# A helical minibinder against a Bet v I/major latex protein domain

The surface this binder covers is formed by two loops and the end of the C-terminal helix. It offers nonpolar side chains, lysines and exposed backbone, and belongs to a Bet v I/Major latex protein domain-containing protein from fabids.

Target sequence: MSLKGKVGTEIEIKSPPEKYYNIFKSQAYHVPNAAPNHIQGVDVHEGDWETHGSIKIWKYTAEGESGVFKEKVELDDANRSVTLVGIEGDVMKDYKTFKPIYQVVPKGIGSLAKLSIEYEKLREDVPAPNKYVTLMVNITKDLDAHIMKA

Starting minibinder, 92 residues: SEKEKLKKLFEEVKEALREWAIKIGVSEEEIEETMDVIDEASDLNLESFEEKGDYERVKKVYLEYVAYIVEYFAEKFGLDVDEAIKEVLGNQ

Computed backbone of the complex, before any changes:
Amino acid sequence: MSLKGKVGTEIEIKSPPEKYYNIFKSQAYHVPNAAPNHIQGVDVHEGDWETHGSIKIWKYTAEGESGVFKEKVELDDANRSVTLVGIEGDVMKDYKTFKPIYQVVPKGIGSLAKLSIEYEKLREDVPAPNKYVTLMVNITKDLDAHIMKA
Amino acid sequence: SEKEKLKKLFEEVKEALREWAIKIGVSEEEIEETMDVIDEASDLNLESFEEKGDYERVKKVYLEYVAYIVEYFAEKFGLDVDEAIKEVLGNQ
């Protein structure tokens, strides 16, 4: 049985695609303000908010349990895609690699958010990370509302 | 009240956008979808005003979103974006 996999989903949002992409690309400090029930903090550990390869630390709550996730960001402007390459954190106790991906494409006046996680499990009995795809969906819904209002 | 001024502004801008979209040939289906999104933006921004106040900030965010919609359609129909924004939002 393969320990590597990818899970994900798509969600339609009303926000302009560049606004959604820019949150993850260069404005991740907005996420705790937009989605405080899901992300309690984001801090720059190395680099800054805007540079490919910068390292950030996220404090999150998924299914009532808090965790910490340290990631190195990979930016793909051409595809409006941001990958959070896991370095350390609570998920790394179960996953050798853990790479959440936030991508957005235009859809009419709004967007389609393509949310996925590429992963490799440390053990066969580790579940696929659908719990964290759900977290990404919840973050995205809150970000959509945040972008749409003052 | 400032809340009533915002409601009036949102209604006026929505109608200006609808009339402009009809004029340039946007499909009836796409116009109705756009009007639904505008209604949601209006509701969210009135909610923000109820919670935090700040008439000018709420007005600015709403009008920036409408300008984005105007830009989207202007580009789709090969129109000058600045002139389109002036036509729809020039009184605001």

The binder meets this surface with its second and third helices. On the target, one loop carries Lys14 and Pro16, another carries Gly108 and Ile109, and the chain ends in Met148, Lys149 and Ala150. Each mutant is made from the best design so far and compared with it. All structures and binding outcomes here are computed predictions, and none is measured.

## Glutamate in place of Tyr68

Glutamate in place of Tyr68, in the binder's third helix, is predicted to weaken binding. The tyrosine rests against the target's Pro16 and Ile109 and hydrogen-bonds to the Ile109 backbone, whereas glutamate keeps only the Pro16 contact. Gains elsewhere, including a salt bridge from binder Glu51 to target Lys149, apparently fail to compensate. The substitution is dropped.

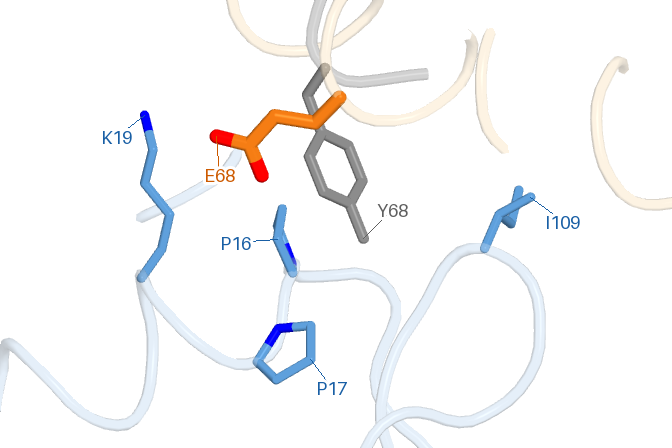
Glutamate (orange) in place of Tyr68 (gray), with target residues Pro16, Pro17, Lys19 and Ile109 in blue. These views use one predicted model apiece and draw its polar contacts as dashes; the description keeps to bonds found in a majority of the models.

## Isoleucine in place of Tyr68

With isoleucine in place of Tyr68, predicted affinity is far lower. This side chain also reaches target Pro16 but loses Ile109, so nonpolar character alone seems insufficient. Farther off, binder Lys52 loses its hydrogen bond to target Ala150. The contacts do not clearly explain why isoleucine costs more than glutamate.

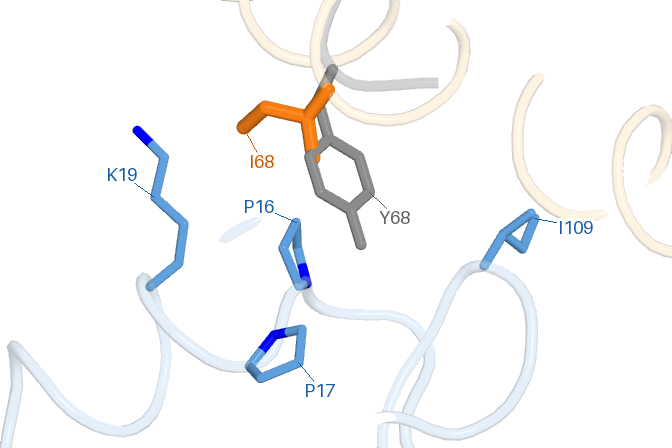
Isoleucine in place of Tyr68, with the target's Pro16, Pro17, Lys19 and Ile109.

## Phenylalanine in place of Tyr68

The mutant with phenylalanine in place of Tyr68 underperforms in silico. Its ring lies against the target's Pro16, Pro17, Ile109 and Gly110, but has no hydroxyl to offer the Ile109 backbone. All three replacements lack that hydrogen bond, which suggests that it supplies something even broad packing cannot. Tyr68 stays.

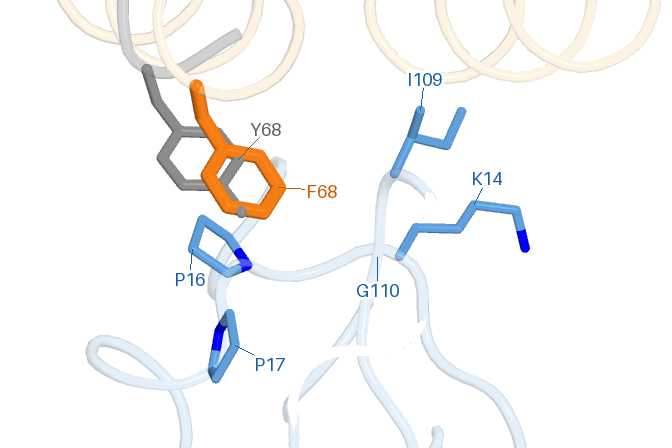
Phenylalanine in place of Tyr68, with the target's Pro16, Pro17, Ile109 and Gly110.

## Arginine in place of Lys52

Arginine in place of Lys52, in the binder's second helix, is predicted to be neutral. Both side chains are long and positively charged, and both donate a hydrogen bond to the backbone of target Ala150. They appear to do the same job, and the lysine is retained.

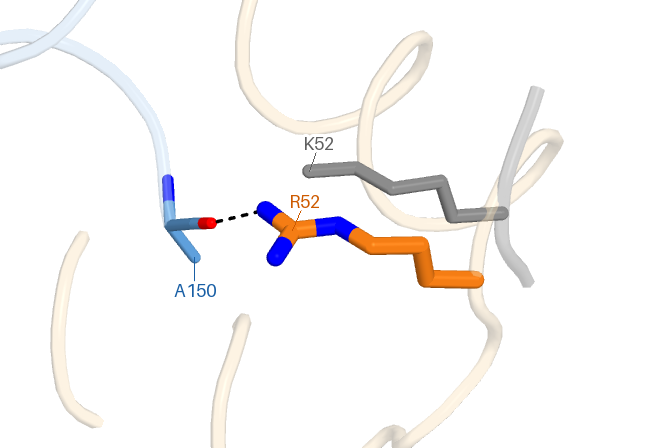
Arginine in place of Lys52, with the target's Ala150.

## Leucine in place of Asn45

Leucine in place of Asn45, also in the second helix, is predicted to destabilize the complex severely. The asparagine amide hydrogen-bonds to the backbone of the target's Met148 and Ala150. Leucine is similar in size and still touches target Lys149, but can form neither bond, and the bond from binder Lys52 to Ala150 disappears too. The likely cost is polar backbone left without partners. Leucine is not kept.

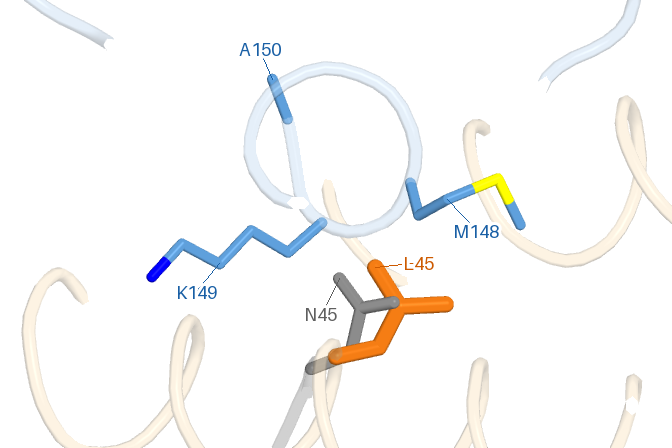
Leucine in place of Asn45, with the target's Met148, Lys149 and Ala150.

## Histidine in place of Phe73

Predicted affinity is lower with histidine in place of Phe73, in the third helix. Phenylalanine sits against target Ile109, which the smaller, more polar imidazole only grazes. Binder Val37 also loses contact with target Lys14. The hydrocarbon side chain of Ile109 probably favors the larger nonpolar ring, and Phe73 remains.

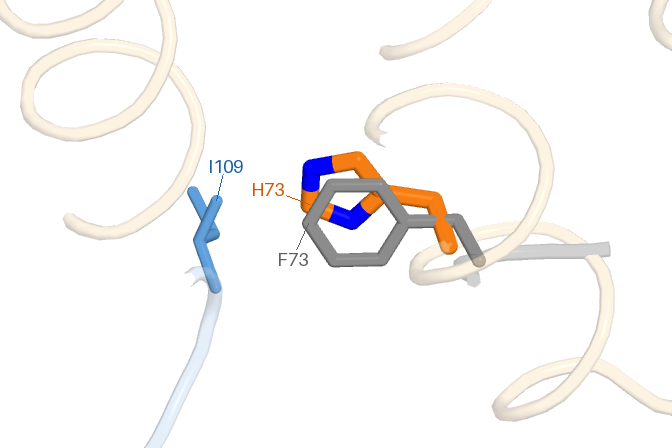
Histidine in place of Phe73, with the target's Ile109.

## Leucine in place of Val37

Leucine in place of Val37, in the second helix, leaves predicted affinity about the same. Either aliphatic side chain contacts the target's Lys14 and Ile109, so the extra carbon seems to be tolerated. Around target Lys149 and Ala150, binder Glu47, Ser48 and Glu51 gain contacts while Asn45 and Val61 lose some. The starting design remains the best so far.

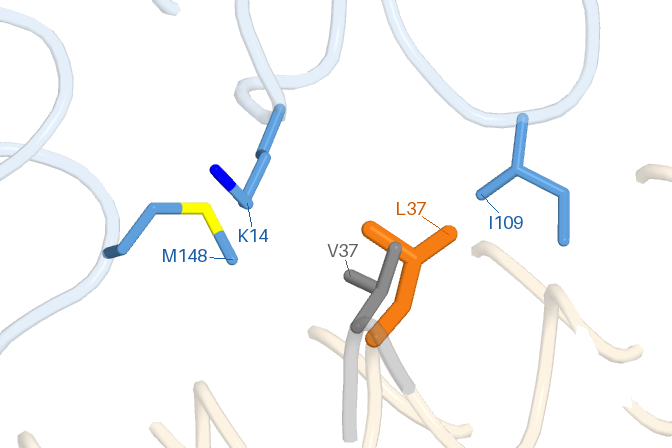
Leucine in place of Val37, with the target's Lys14, Ile109 and Met148.

## Isoleucine in place of Val61

Isoleucine in place of Val61, in the third helix, is predicted to be deleterious. Valine touches the target's Lys149 and Ala150, but isoleucine touches only Ala150, and binder Val37 and Asn45 also give up some packing. Position 61 loses Lys149 in both neutral mutants above as well, so that loss alone does not explain the result. The substitution is set aside.

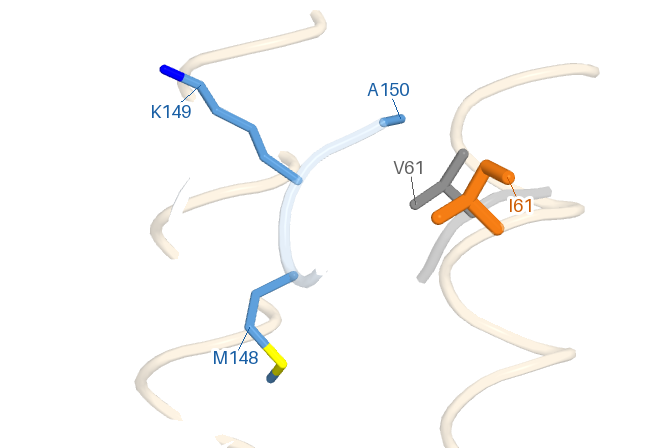
Isoleucine in place of Val61, with the target's Met148, Lys149 and Ala150.

## Leucine in place of Ser48

With leucine in place of Ser48, in the second helix, the mutant underperforms in silico by a wide margin. The serine hydroxyl hydrogen-bonds to the backbone of target Ala150, while leucine leans on target Lys149 instead. Binder Asn45 and Lys52 lose their bonds to Ala150 as well. A bulky nonpolar group here plausibly disrupts the polar network around the target's terminus. Ser48 is kept.

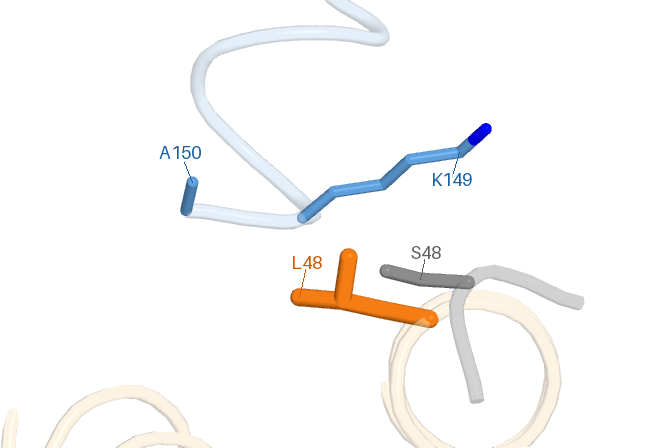
Leucine in place of Ser48, with the target's Lys149 and Ala150.

## Glutamine in place of Asn45

Glutamine in place of Asn45 is predicted to strengthen binding. Unlike leucine, it preserves the amide and its hydrogen bonds to the backbone of target Met148 and Ala150, though it no longer lies against Lys149. Binder Glu47 now contacts that lysine, Glu51 forms a salt bridge with it, and Ser48 settles against Ala150. Some packing on the target's Lys14 and Ile109 is lost.

The longer side chain may seat the second helix better against the terminus. However, the same gains accompany the neutral substitution at position 37, so they are at most a partial explanation. This mutant becomes the best design so far, and Gln45 is carried forward.

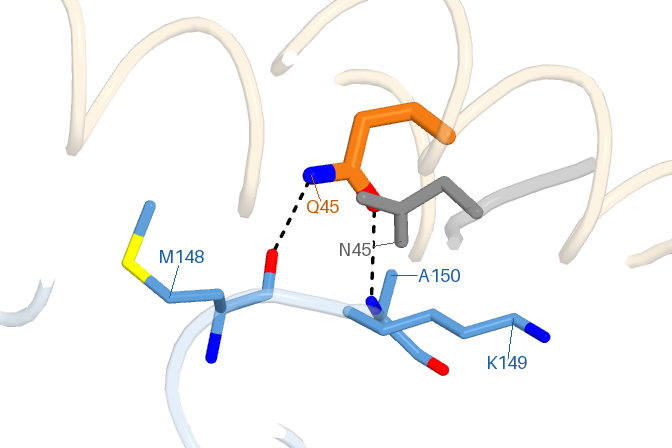
Glutamine in place of Asn45, with the target's Met148, Lys149 and Ala150.

## Serine in place of Leu44

Serine in place of Leu44, next to Gln45 in the second helix, is predicted to destabilize the complex. In the best design so far, leucine presses against target Met148, whereas serine scarcely reaches either Met148 or Lys149. Lost nonpolar cover for the methionine is the probable cause, and Leu44 stays.

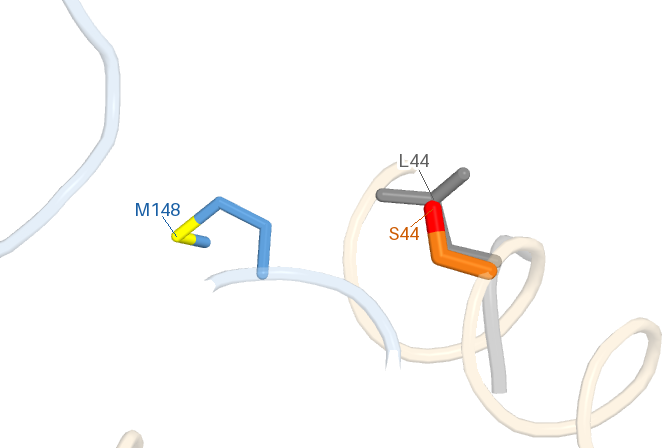
Serine in place of Leu44, with the target's Met148.

## Arginine in place of Glu51

With arginine in place of Glu51, in the second helix, predicted affinity is lower. Glutamate forms a salt bridge with target Lys149, while arginine brings a positive charge close to that same lysine. No other contact changes, which points to attraction giving way to repulsion. The glutamate is retained.

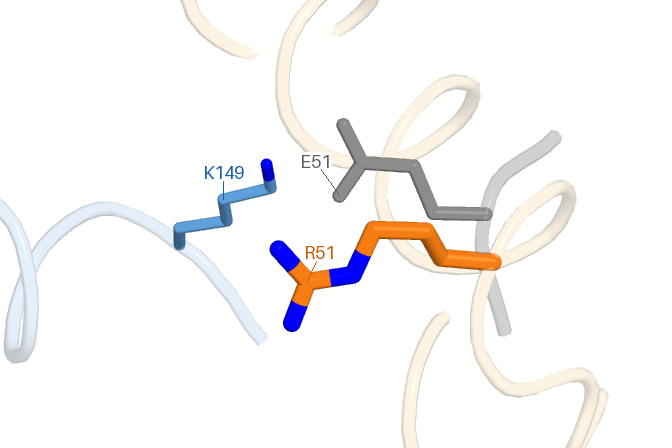
Arginine in place of Glu51, with the target's Lys149.

## Glutamate in place of Tyr65

Glutamate in place of Tyr65, in the third helix, is predicted to be strongly deleterious. The tyrosine ring spans the target's Pro16 and Met148, linking a loop to the terminal helix, and glutamate hardly meets either. Binder Tyr68 also shifts its hydrogen bond from the backbone of target Ile109 to that of Gly110. A charged group seems ill suited to this nonpolar patch, so Tyr65 remains.

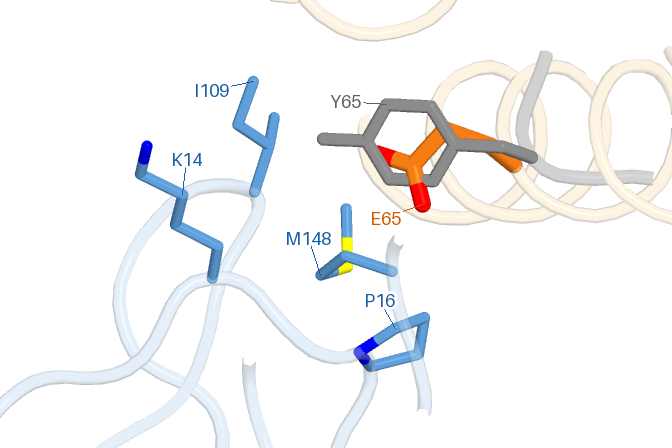
Glutamate in place of Tyr65, with the target's Lys14, Pro16, Ile109 and Met148.

## Glutamine in place of Glu47

The mutant with glutamine in place of Glu47, in the second helix, performs about as well in silico as the best design so far. Glutamine gives up a salt bridge to target Lys149 but still lies against it. The charge appears dispensable here, perhaps because binder Glu51 already pairs with that lysine. The substitution is not carried forward.

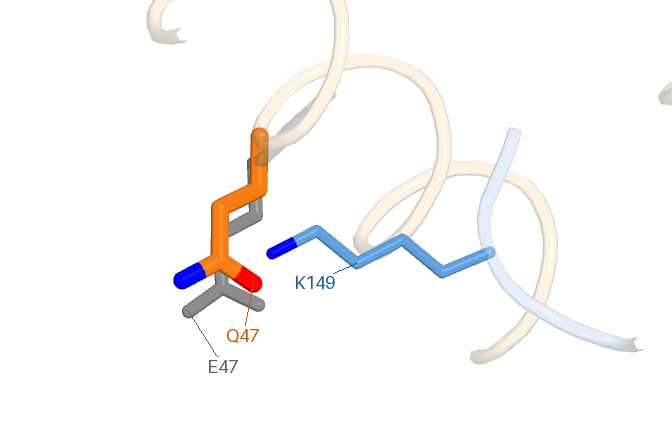
Glutamine in place of Glu47, with the target's Lys149.

## Tyrosine in place of Val61

With tyrosine in place of Val61, the mutant outperforms the best design so far in silico. In that design, valine touches only target Ala150. Tyrosine covers both Lys149 and Ala150 and adds a hydrogen bond to the backbone of target Ile147. Its reach and polar tip, both absent in isoleucine, may explain why the two substitutions differ.

These gains apparently outweigh the loss of the hydrogen bond from binder Lys52 to Ala150 and of a salt bridge from binder Glu64 to target Lys19. Tyr61 is kept.

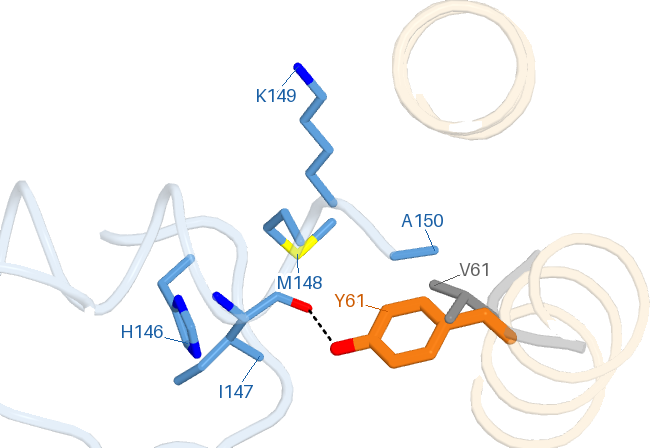
Tyrosine in place of Val61, with the target's Ile147, Met148, Lys149 and Ala150.

## Glutamine in place of Asn45 with tyrosine in place of Val61

The best design overall carries these two substitutions. Its predicted affinity is far higher than that of the starting design, and its interface is modelled with confidence.

Final sequence: SEKEKLKKLFEEVKEALREWAIKIGVSEEEIEETMDVIDEASDLQLESFEEKGDYERVKKYYLEYVAYIVEYFAEKFGLDVDEAIKEVLGNQ

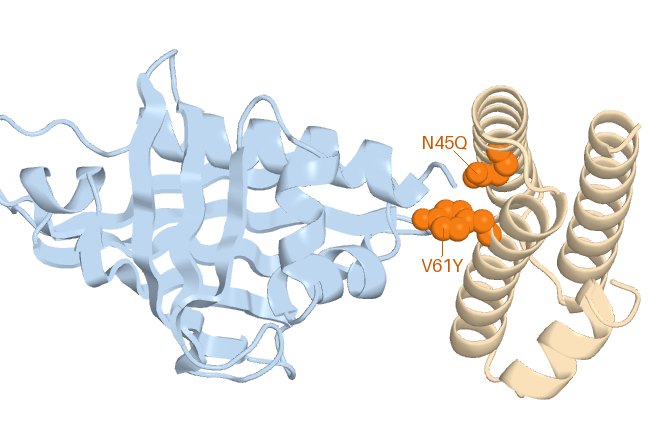
The final complex, with the target pale blue, the binder pale orange, and the binder's Gln45 and Tyr61 side chains as orange spheres.

## What this target wants from a binder

At the target's C-terminus, the predictions favor side chains that hydrogen-bond to exposed backbone. Binder Gln45 serves target Met148 and Ala150, Ser48 serves Ala150, and Tyr61 reaches Ile147. Binder Arg57 also bonds to Ala150 in the final model, although no mutant tests it. Beside target Lys149, glutamate is favored over arginine at binder position 51, while position 47 accepts an acid or an amide.

Over the target's Pro16, Ile109 and Met148, the predictions favor large nonpolar and aromatic side chains: the binder's Leu44, Tyr65, Tyr68 and Phe73. Tyrosine suits positions 61 and 68, probably because it combines packing with a backbone hydrogen bond.

The largest predicted penalties come from leucine at binder position 45 or 48, glutamate at 65 and isoleucine at 68. The predictions also disfavor smaller, more polar residues at 44 and 73, isoleucine at 61, and removal of the Tyr68 hydroxyl.